User: The target is a DUF3263 domain-containing protein from an unclassified Nocardioides: MDTQLAPGISDEQRAMLELEGTRFKFAGRKDTVIREMFGLSPAQFAQKINWLLDQPDALRWDPVLVNRLRRLRDARAAGRRGSTWPGRR

The starting binder is a nanobody, numbered sequentially along its chain: QVQLQESGGGLVQAGGSLRLSCVASGRSISDDLVVWFRQAPGKERKFVAAIDGDIIIYAESVKGRFTISRDNAKNTVHLQMNSLKPEDTAVYYCHSVYVPLQLKYWGKGTQVTVSS

Backbone model:
């Protein structure tokens, strides 16, 4: 495992992770918040979040948040494969 | 006409405090997403804090020092800035969005200068 002492994730990237960890009742409202805060489409935001969740510096910054978001990502991936595979526990 | 006007900026010593206000006229912003941005000279505009109903998000660099709040009776959003640092020097802009119709408004900005 390559341990880096270099810079952490940026202030903006931390805000992205925090927003991803925030519950919205309405998905369309979250999409507007993403656009206005970061200038990103929902697809662009999802790509950046997916990359950020795999960064050691993100895990180092907030392991509780990052591990929770990783678990949610894994659950969504299992659901997309449909009923032909057993769901993960 | 809908207008946003920021106030409360100024010159302050490091460690000091300022309270910014964003007052809306022409319509209620009580249901709006409101975002504070800041822009230092020669730099890109950067996110500072956002409020949307009960959801509040801060840039990490201002957490614990800045507090965003809403006063619907005065149609105003505030940014309380404590423990100010020279790095907080910027023009601060208020941005309000009525989400259902994507109506977007910007204030003209208020200068904050923090001296060491």
């Amino acid at each position: 495992m390559d341990t880096q002492l270099a810079p952490g994730i940026s202030d903006e990237q931390r805000a992205m992770l925090e927003l991803e960890g925030t519950r919205f009742k309405f998905a369309g409202r979250k999409d507007t918040v993403i656009r206005e805060m970061f200038g990103l489409s929902p697809a662009q935001f999802a790509q950046k979040i997916n990359w950020l969740l795999d960064q050691p510096d993100a895990l180092r910054w907030d392991p509780v948040l990052v591990n929770r978001l990783r678990r949610l990502r894994d659950a969504r991936a299992a659901g997309r494969r449909g009923s032909t595979w057993p769901g993960r526990r | 006409q809908v207008q946003l006007q920021e106030s409360g900026g100024g010159l302050v010593q490091a460690g000091g405090s300022l309270r910014l206000s964003c007052v809306a006229s022409g319509r209620s912003i009580s249901d709006d997403l409101v975002v504070w941005f800041r822009q230092a000279p020669g730099k890109e505009r950067k996110f500072v804090a956002a409020i949307d109903g009960d959801i509040i998000i801060y840039a990490e660099s201002v957490k614990g020092r800045f507090t965003i709040s809403r006063d619907n009776a005065k149609n105003t959003v505030h940014l309380q800035m404590n423990s100010l640092k020279p790095e907080d020097t910027a023009v601060y802009y208020c941005h309000s969005v009525y989400v259902p119709l994507q109506l977007k408004y910007w204030g003209k900005g208020t200068q904050v200068t923090v001296s060491s």

How does it sit?

Model: Its CDR1 and CDR3 meet the target's helical stretch from Arg29 to Glu36, while CDR2 and nearby framework reach the target's Asp11, Ala15 and Met37. All structures and outcomes here are predictions, with no binding measured.

User: The binder's Ile57, in CDR2, rests on the target's Leu19 and Met37, and its Val97, in CDR3, on Glu36. What do I57G and V97Y do to affinity?

Model: They lower predicted affinity sharply. No reliable pose emerges, so contacts cannot explain why.

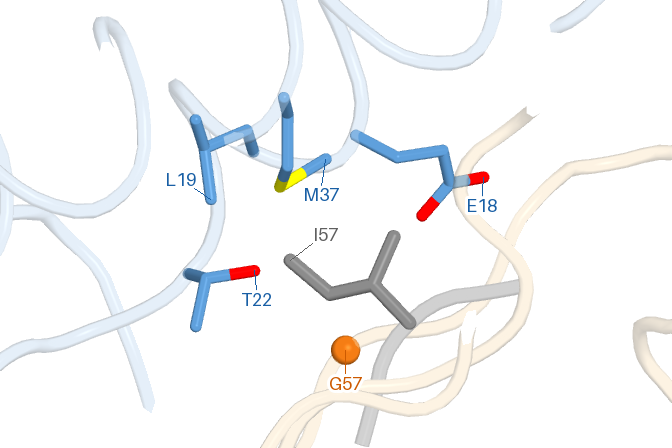
I57G beside target Leu19 and Met37, with the old side chain gray, the new orange and the target blue. Only one of the repeated predictions is pictured each time, with dashes for its possible hydrogen bonds; a bond that most other predictions lack is treated as absent in the text.

User: In CDR2, Tyr58 grazes target Glu18 and Ala59 grazes Asp11; CDR3's His95 hydrogen-bonds to Glu36. With Y58R, A59R and H95Y, would the binder hold more firmly?

Model: Yes, in the model, making this mutant the current lead. Arg59 forms a salt bridge with target Asp11, Tyr95 both bonds to and packs against Glu36, and Arg58 brushes Ala15. The charge pair and added packing may both help.

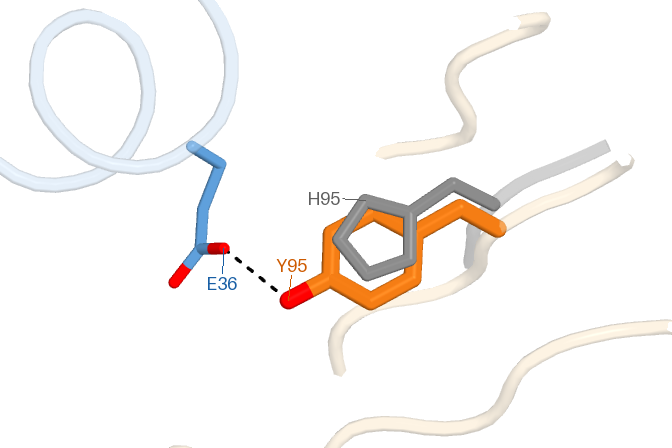
H95Y beside target Glu36.

User: The binder's Asp52, in CDR2, pairs with target Arg29, while its Tyr95 and Lys104 engage Glu36. Do D52Q, Y95H and K104I improve or worsen binding?

Model: They worsen predicted binding. His95 maintains contact, but Gln52 only packs on target Arg29 and Ile104 scarcely reaches Glu36. Losing two salt bridges is the likely cost.

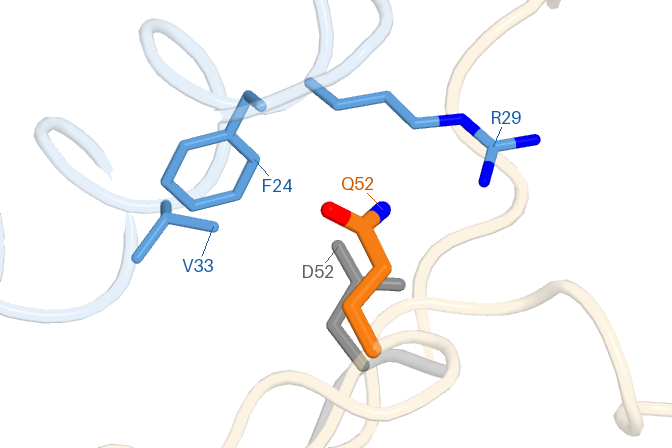
D52Q beside target Phe24, Arg29 and Val33.

User: In CDR3, Gln102 hydrogen-bonds to target Thr32 and Arg35, and Lys104 pairs with Glu36. What do Q102N and K104M do?

Model: They lower modelled affinity. The shorter Asn102 bonds only to target Arg35, and neutral Met104 hardly meets Glu36. These losses probably outweigh removing a positive charge near Arg35.

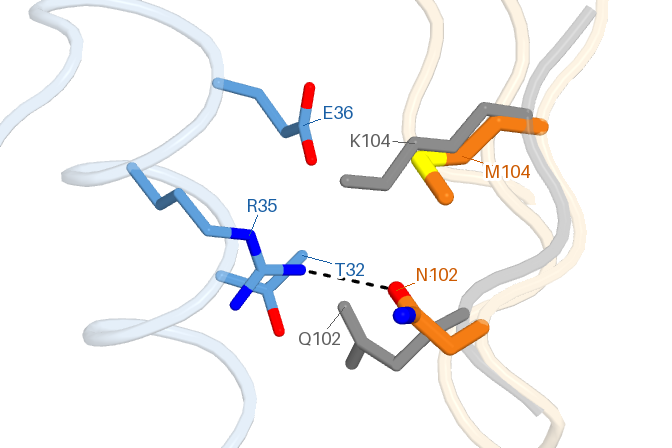
Q102N and K104M beside target Thr32, Arg35 and Glu36.

User: Ile57 still lies against target Leu19 and Met37, and Val97 against Glu36. Would I57L and V97T give a firmer hold?

Model: No, a looser one is predicted. Leu57 adds target Glu18 to its contacts, but Thr97 largely leaves Glu36, and the binder's Gln102 loses both hydrogen bonds. CDR3 may sit less snugly.

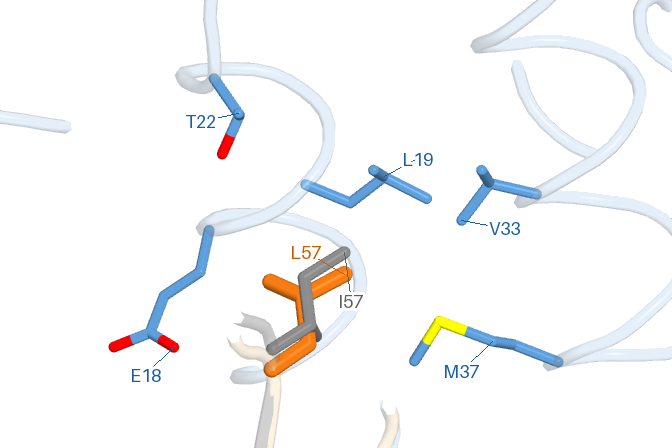
I57L beside target Glu18, Leu19 and Met37.

User: Arg59 pairs with target Asp11, and CDR3's Val99 touches Arg29 and Thr32. Do R59Y and V99E help or hurt?

Model: They improve predicted binding, and this mutant becomes the current lead. The pose shifts. Tyr59 packs against target Asp11, Glu12, Ala15, Met37 and Phe38, hydrogen-bonding to Met37's backbone. Glu99 forms a salt bridge with target Arg29 and a hydrogen bond with Thr32, while the binder's Asp31 gains Lys25 and Phe26. The ring plausibly bridges two helices as the acid complements the arginine, though their contributions cannot be separated.

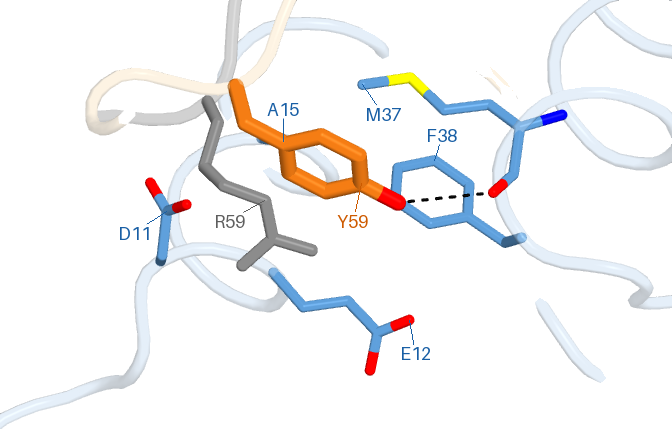
R59Y beside target Asp11, Glu12, Ala15, Met37 and Phe38.

User: Arg58 now skims target Met37, and Tyr95 leans on Glu36. How do R58K and Y95V affect affinity?

Model: Computed affinity drops steeply, with no dependable pose. Removing the ring might leave a gap, but there are no contacts to confirm that.

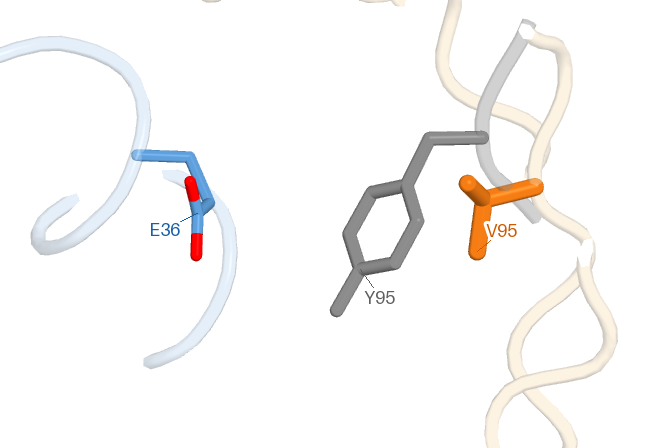
Y95V beside target Glu36.

User: Ile57 now nestles against target Phe24, Val33 and Met37, and CDR3's Tyr98 against Phe26. Would I57Y and Y98H tighten the hold?

Model: No, the predicted hold is much weaker. Tyr57 trades target Phe24 for Leu19, and His98 finds no stable partner. Lost packing against both phenylalanines may be responsible.

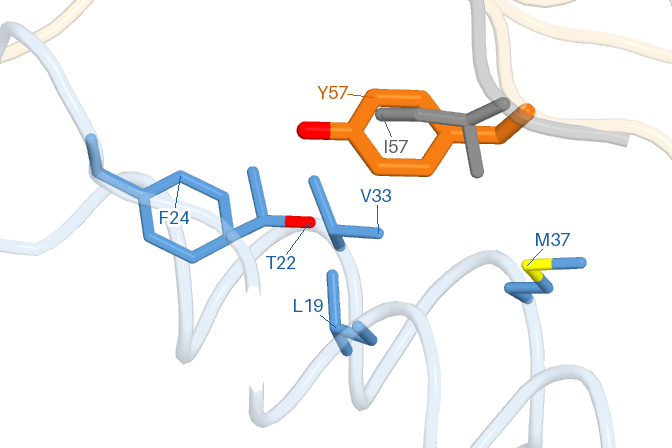
I57Y beside target Leu19, Phe24, Val33 and Met37.

User: Tyr59 spans two target helices, Tyr98 meets Phe26, and Glu99 pairs with Arg29. Is binding better or worse with Y59A, Y98D and E99V?

Model: Far worse, by prediction. Ala59 just brushes target Asp11, Asp98 makes no lasting contact, and Val99 packs without a salt bridge. The pose moves, probably because several supports vanish together.

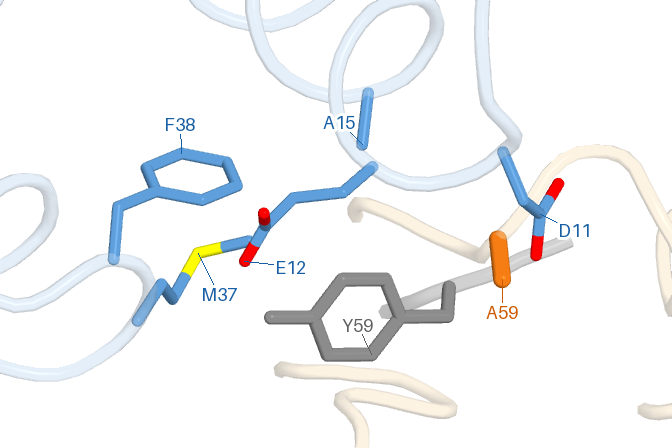
Y59A beside target Asp11, Met37 and Phe38.

User: Asp52 and Glu99 both pair with target Arg29, and Tyr59 bonds to Met37. What do D52E, Y59A and E99V do?

Model: They greatly reduce expected affinity, and the model settles on no pose. With the tyrosine and one acid gone too, the longer Glu52 cannot be judged alone.

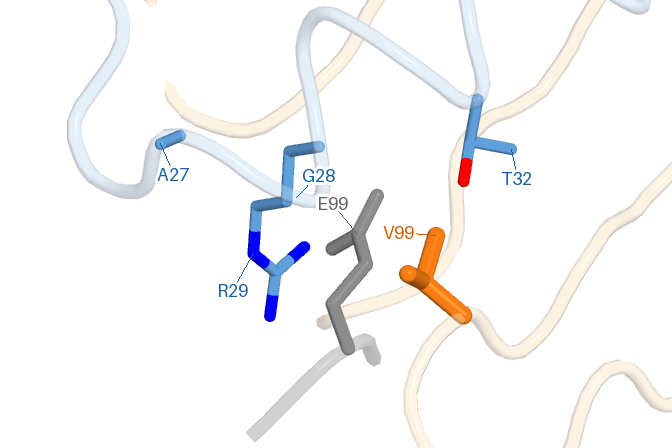
E99V beside target Gly28, Arg29 and Thr32.

User: With Asp52 on target Arg29 and Tyr59 across Ala15, Met37 and Phe38, would D52T and Y59M grip more firmly?

Model: No, far less firmly in the model. Thr52 offers target Arg29 a hydrogen bond but no charge, Met59 touches only Asp11, and the pose shifts. Retaining Glu99 appears insufficient.

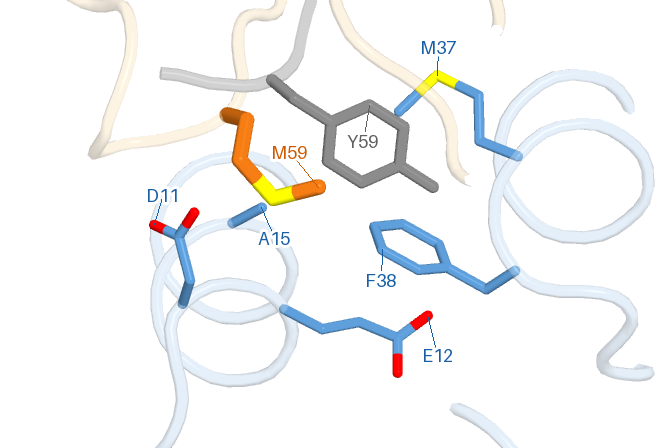
Y59M beside target Asp11, Ala15 and Met37.

User: CDR3's Pro100 sits against target Phe26, while Asp52 pairs with Arg29. Do D52Y and P100G improve or worsen things?

Model: Predicted binding worsens greatly. Tyr52 packs on target Arg29 and Val33 without a salt bridge, Gly100 has no steady contact, and the binder's Asp31 loses Lys25, Phe26 and Arg29. Glycine may also loosen CDR3.

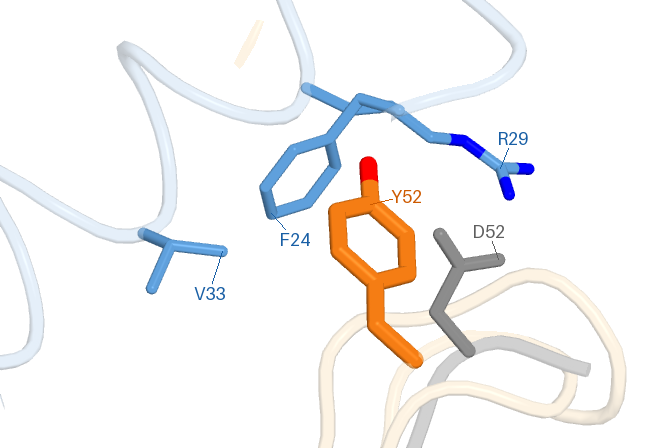
D52Y beside target Phe24, Arg29 and Val33.

User: Tyr59 bonds to the target's Met37 backbone, and Glu99 pairs with Arg29. What happens to affinity with Y59F and E99R?

Model: It is predicted to fall sharply, and the pose changes. Phe59 lacks the hydroxyl and touches only target Ala15 and Met37. Arg99 bonds to target Arg29's backbone but puts like charges together. Either change could be costly.

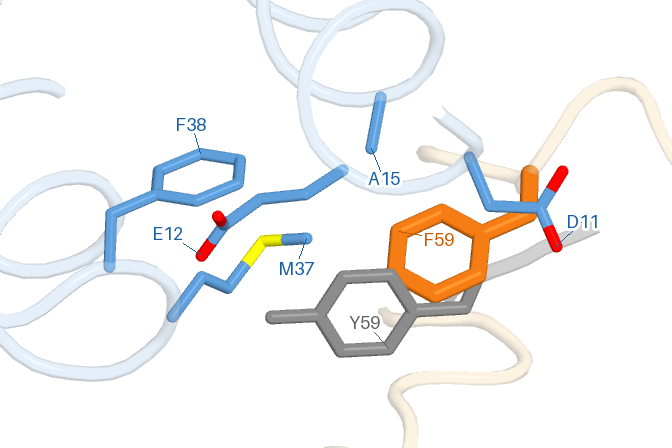
Y59F beside target Ala15 and Met37.

User: Ile57, Arg58 and Tyr59 all meet target Met37, Arg58 only faintly. Would I57F, R58Y and Y59W hold more tightly?

Model: No, the modelled hold is far looser. Phe57 adds target Leu19 and Thr22, and Tyr58 stays peripheral. Trp59 loses the Met37 hydrogen bond, and framework Glu60 and Ser61 lose theirs to target Asp11. Extra bulk seems a poor substitute for those bonds.

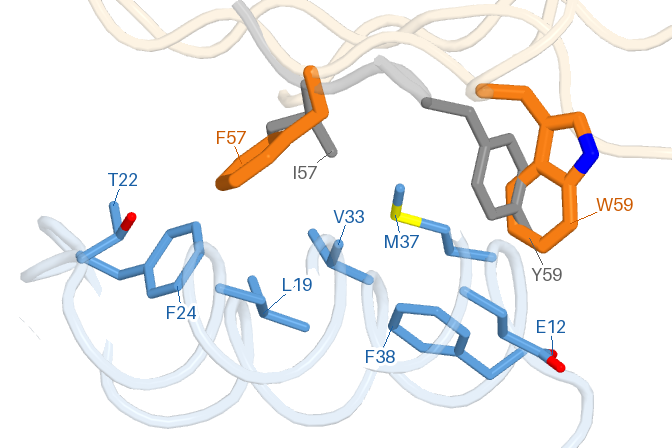
Y59W and I57F beside target Phe24, Met37 and Phe38.

User: Arg58 skims target Met37, Tyr59 bonds to it, and Glu99 engages Arg29 and Thr32. Do R58Y, Y59I and E99Y help or hurt?

Model: They hurt predicted binding badly. In a shifted pose, Tyr58 grazes target Ala15, Ile59 reaches only Asp11, and Tyr99 merely packs on Arg29 and Thr32. The missing polar bonds probably matter.

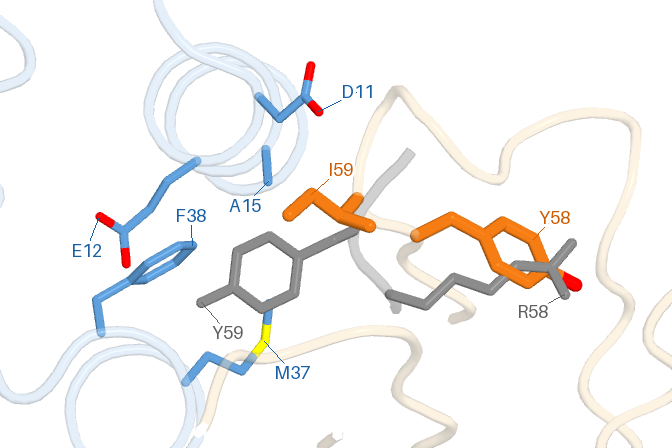
Y59I and R58Y beside target Asp11, Ala15 and Met37.

User: Ile57 contacts target Phe24, Val33 and Met37; Val97 packs on Thr32 and bonds through its backbone to Arg29; Pro100 meets Phe26. What do I57M, V97Y and P100L do?

Model: They lower computed affinity drastically, leaving no trustworthy pose to interpret. Both mutants with Tyr97 fare this way, which hints at crowding without establishing it.

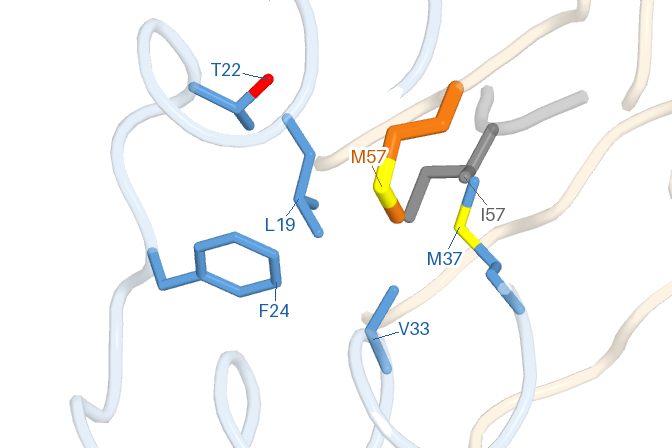
I57M beside target Phe24, Val33 and Met37.

User: Which design is best overall?

Model: The current lead, which differs from the start by Y58R, A59Y, H95Y and V99E. It has a confidently modelled interface and far better predicted binding: QVQLQESGGGLVQAGGSLRLSCVASGRSISDDLVVWFRQAPGKERKFVAAIDGDIIIRYESVKGRFTISRDNAKNTVHLQMNSLKPEDTAVYYCYSVYEPLQLKYWGKGTQVTVSS

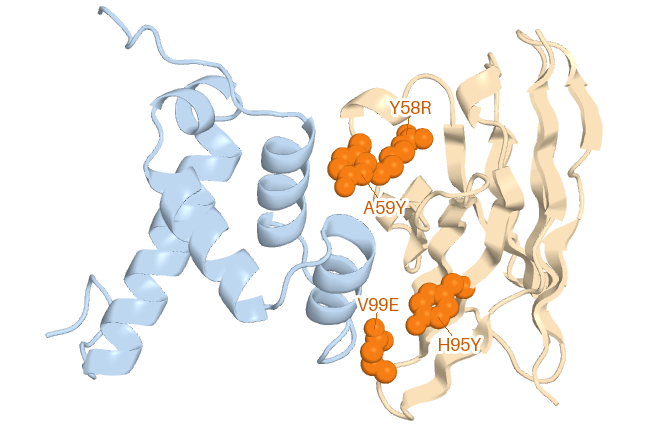
The final complex, with the target pale blue, the binder pale orange and the changed side chains as orange spheres.

User: What does this target want from a binder?

Model: Edits always came in groups, so individual preferences are inferred. The predictions favor acids at binder positions 52 and 99 around target Arg29, with another at 31 facing Lys25. They favor tyrosine at 59, whose ring and hydroxyl suit the patch around target Ala15, Met37 and Phe38.

Nonpolar packing appears to support these anchors: the binder's Ile57 against target Phe24, Val33 and Met37, its Tyr98 and Pro100 against Phe26, and its Tyr95 against Glu36. Compact Val97 is worth keeping, as are the hydrogen bonds from framework Glu60 and Ser61 to target Asp11.

The predictions discourage removing the acids around target Arg29, putting a positive side chain beside it, stripping the packing from Phe26, or enlarging CDR2 residues at the expense of hydrogen bonds.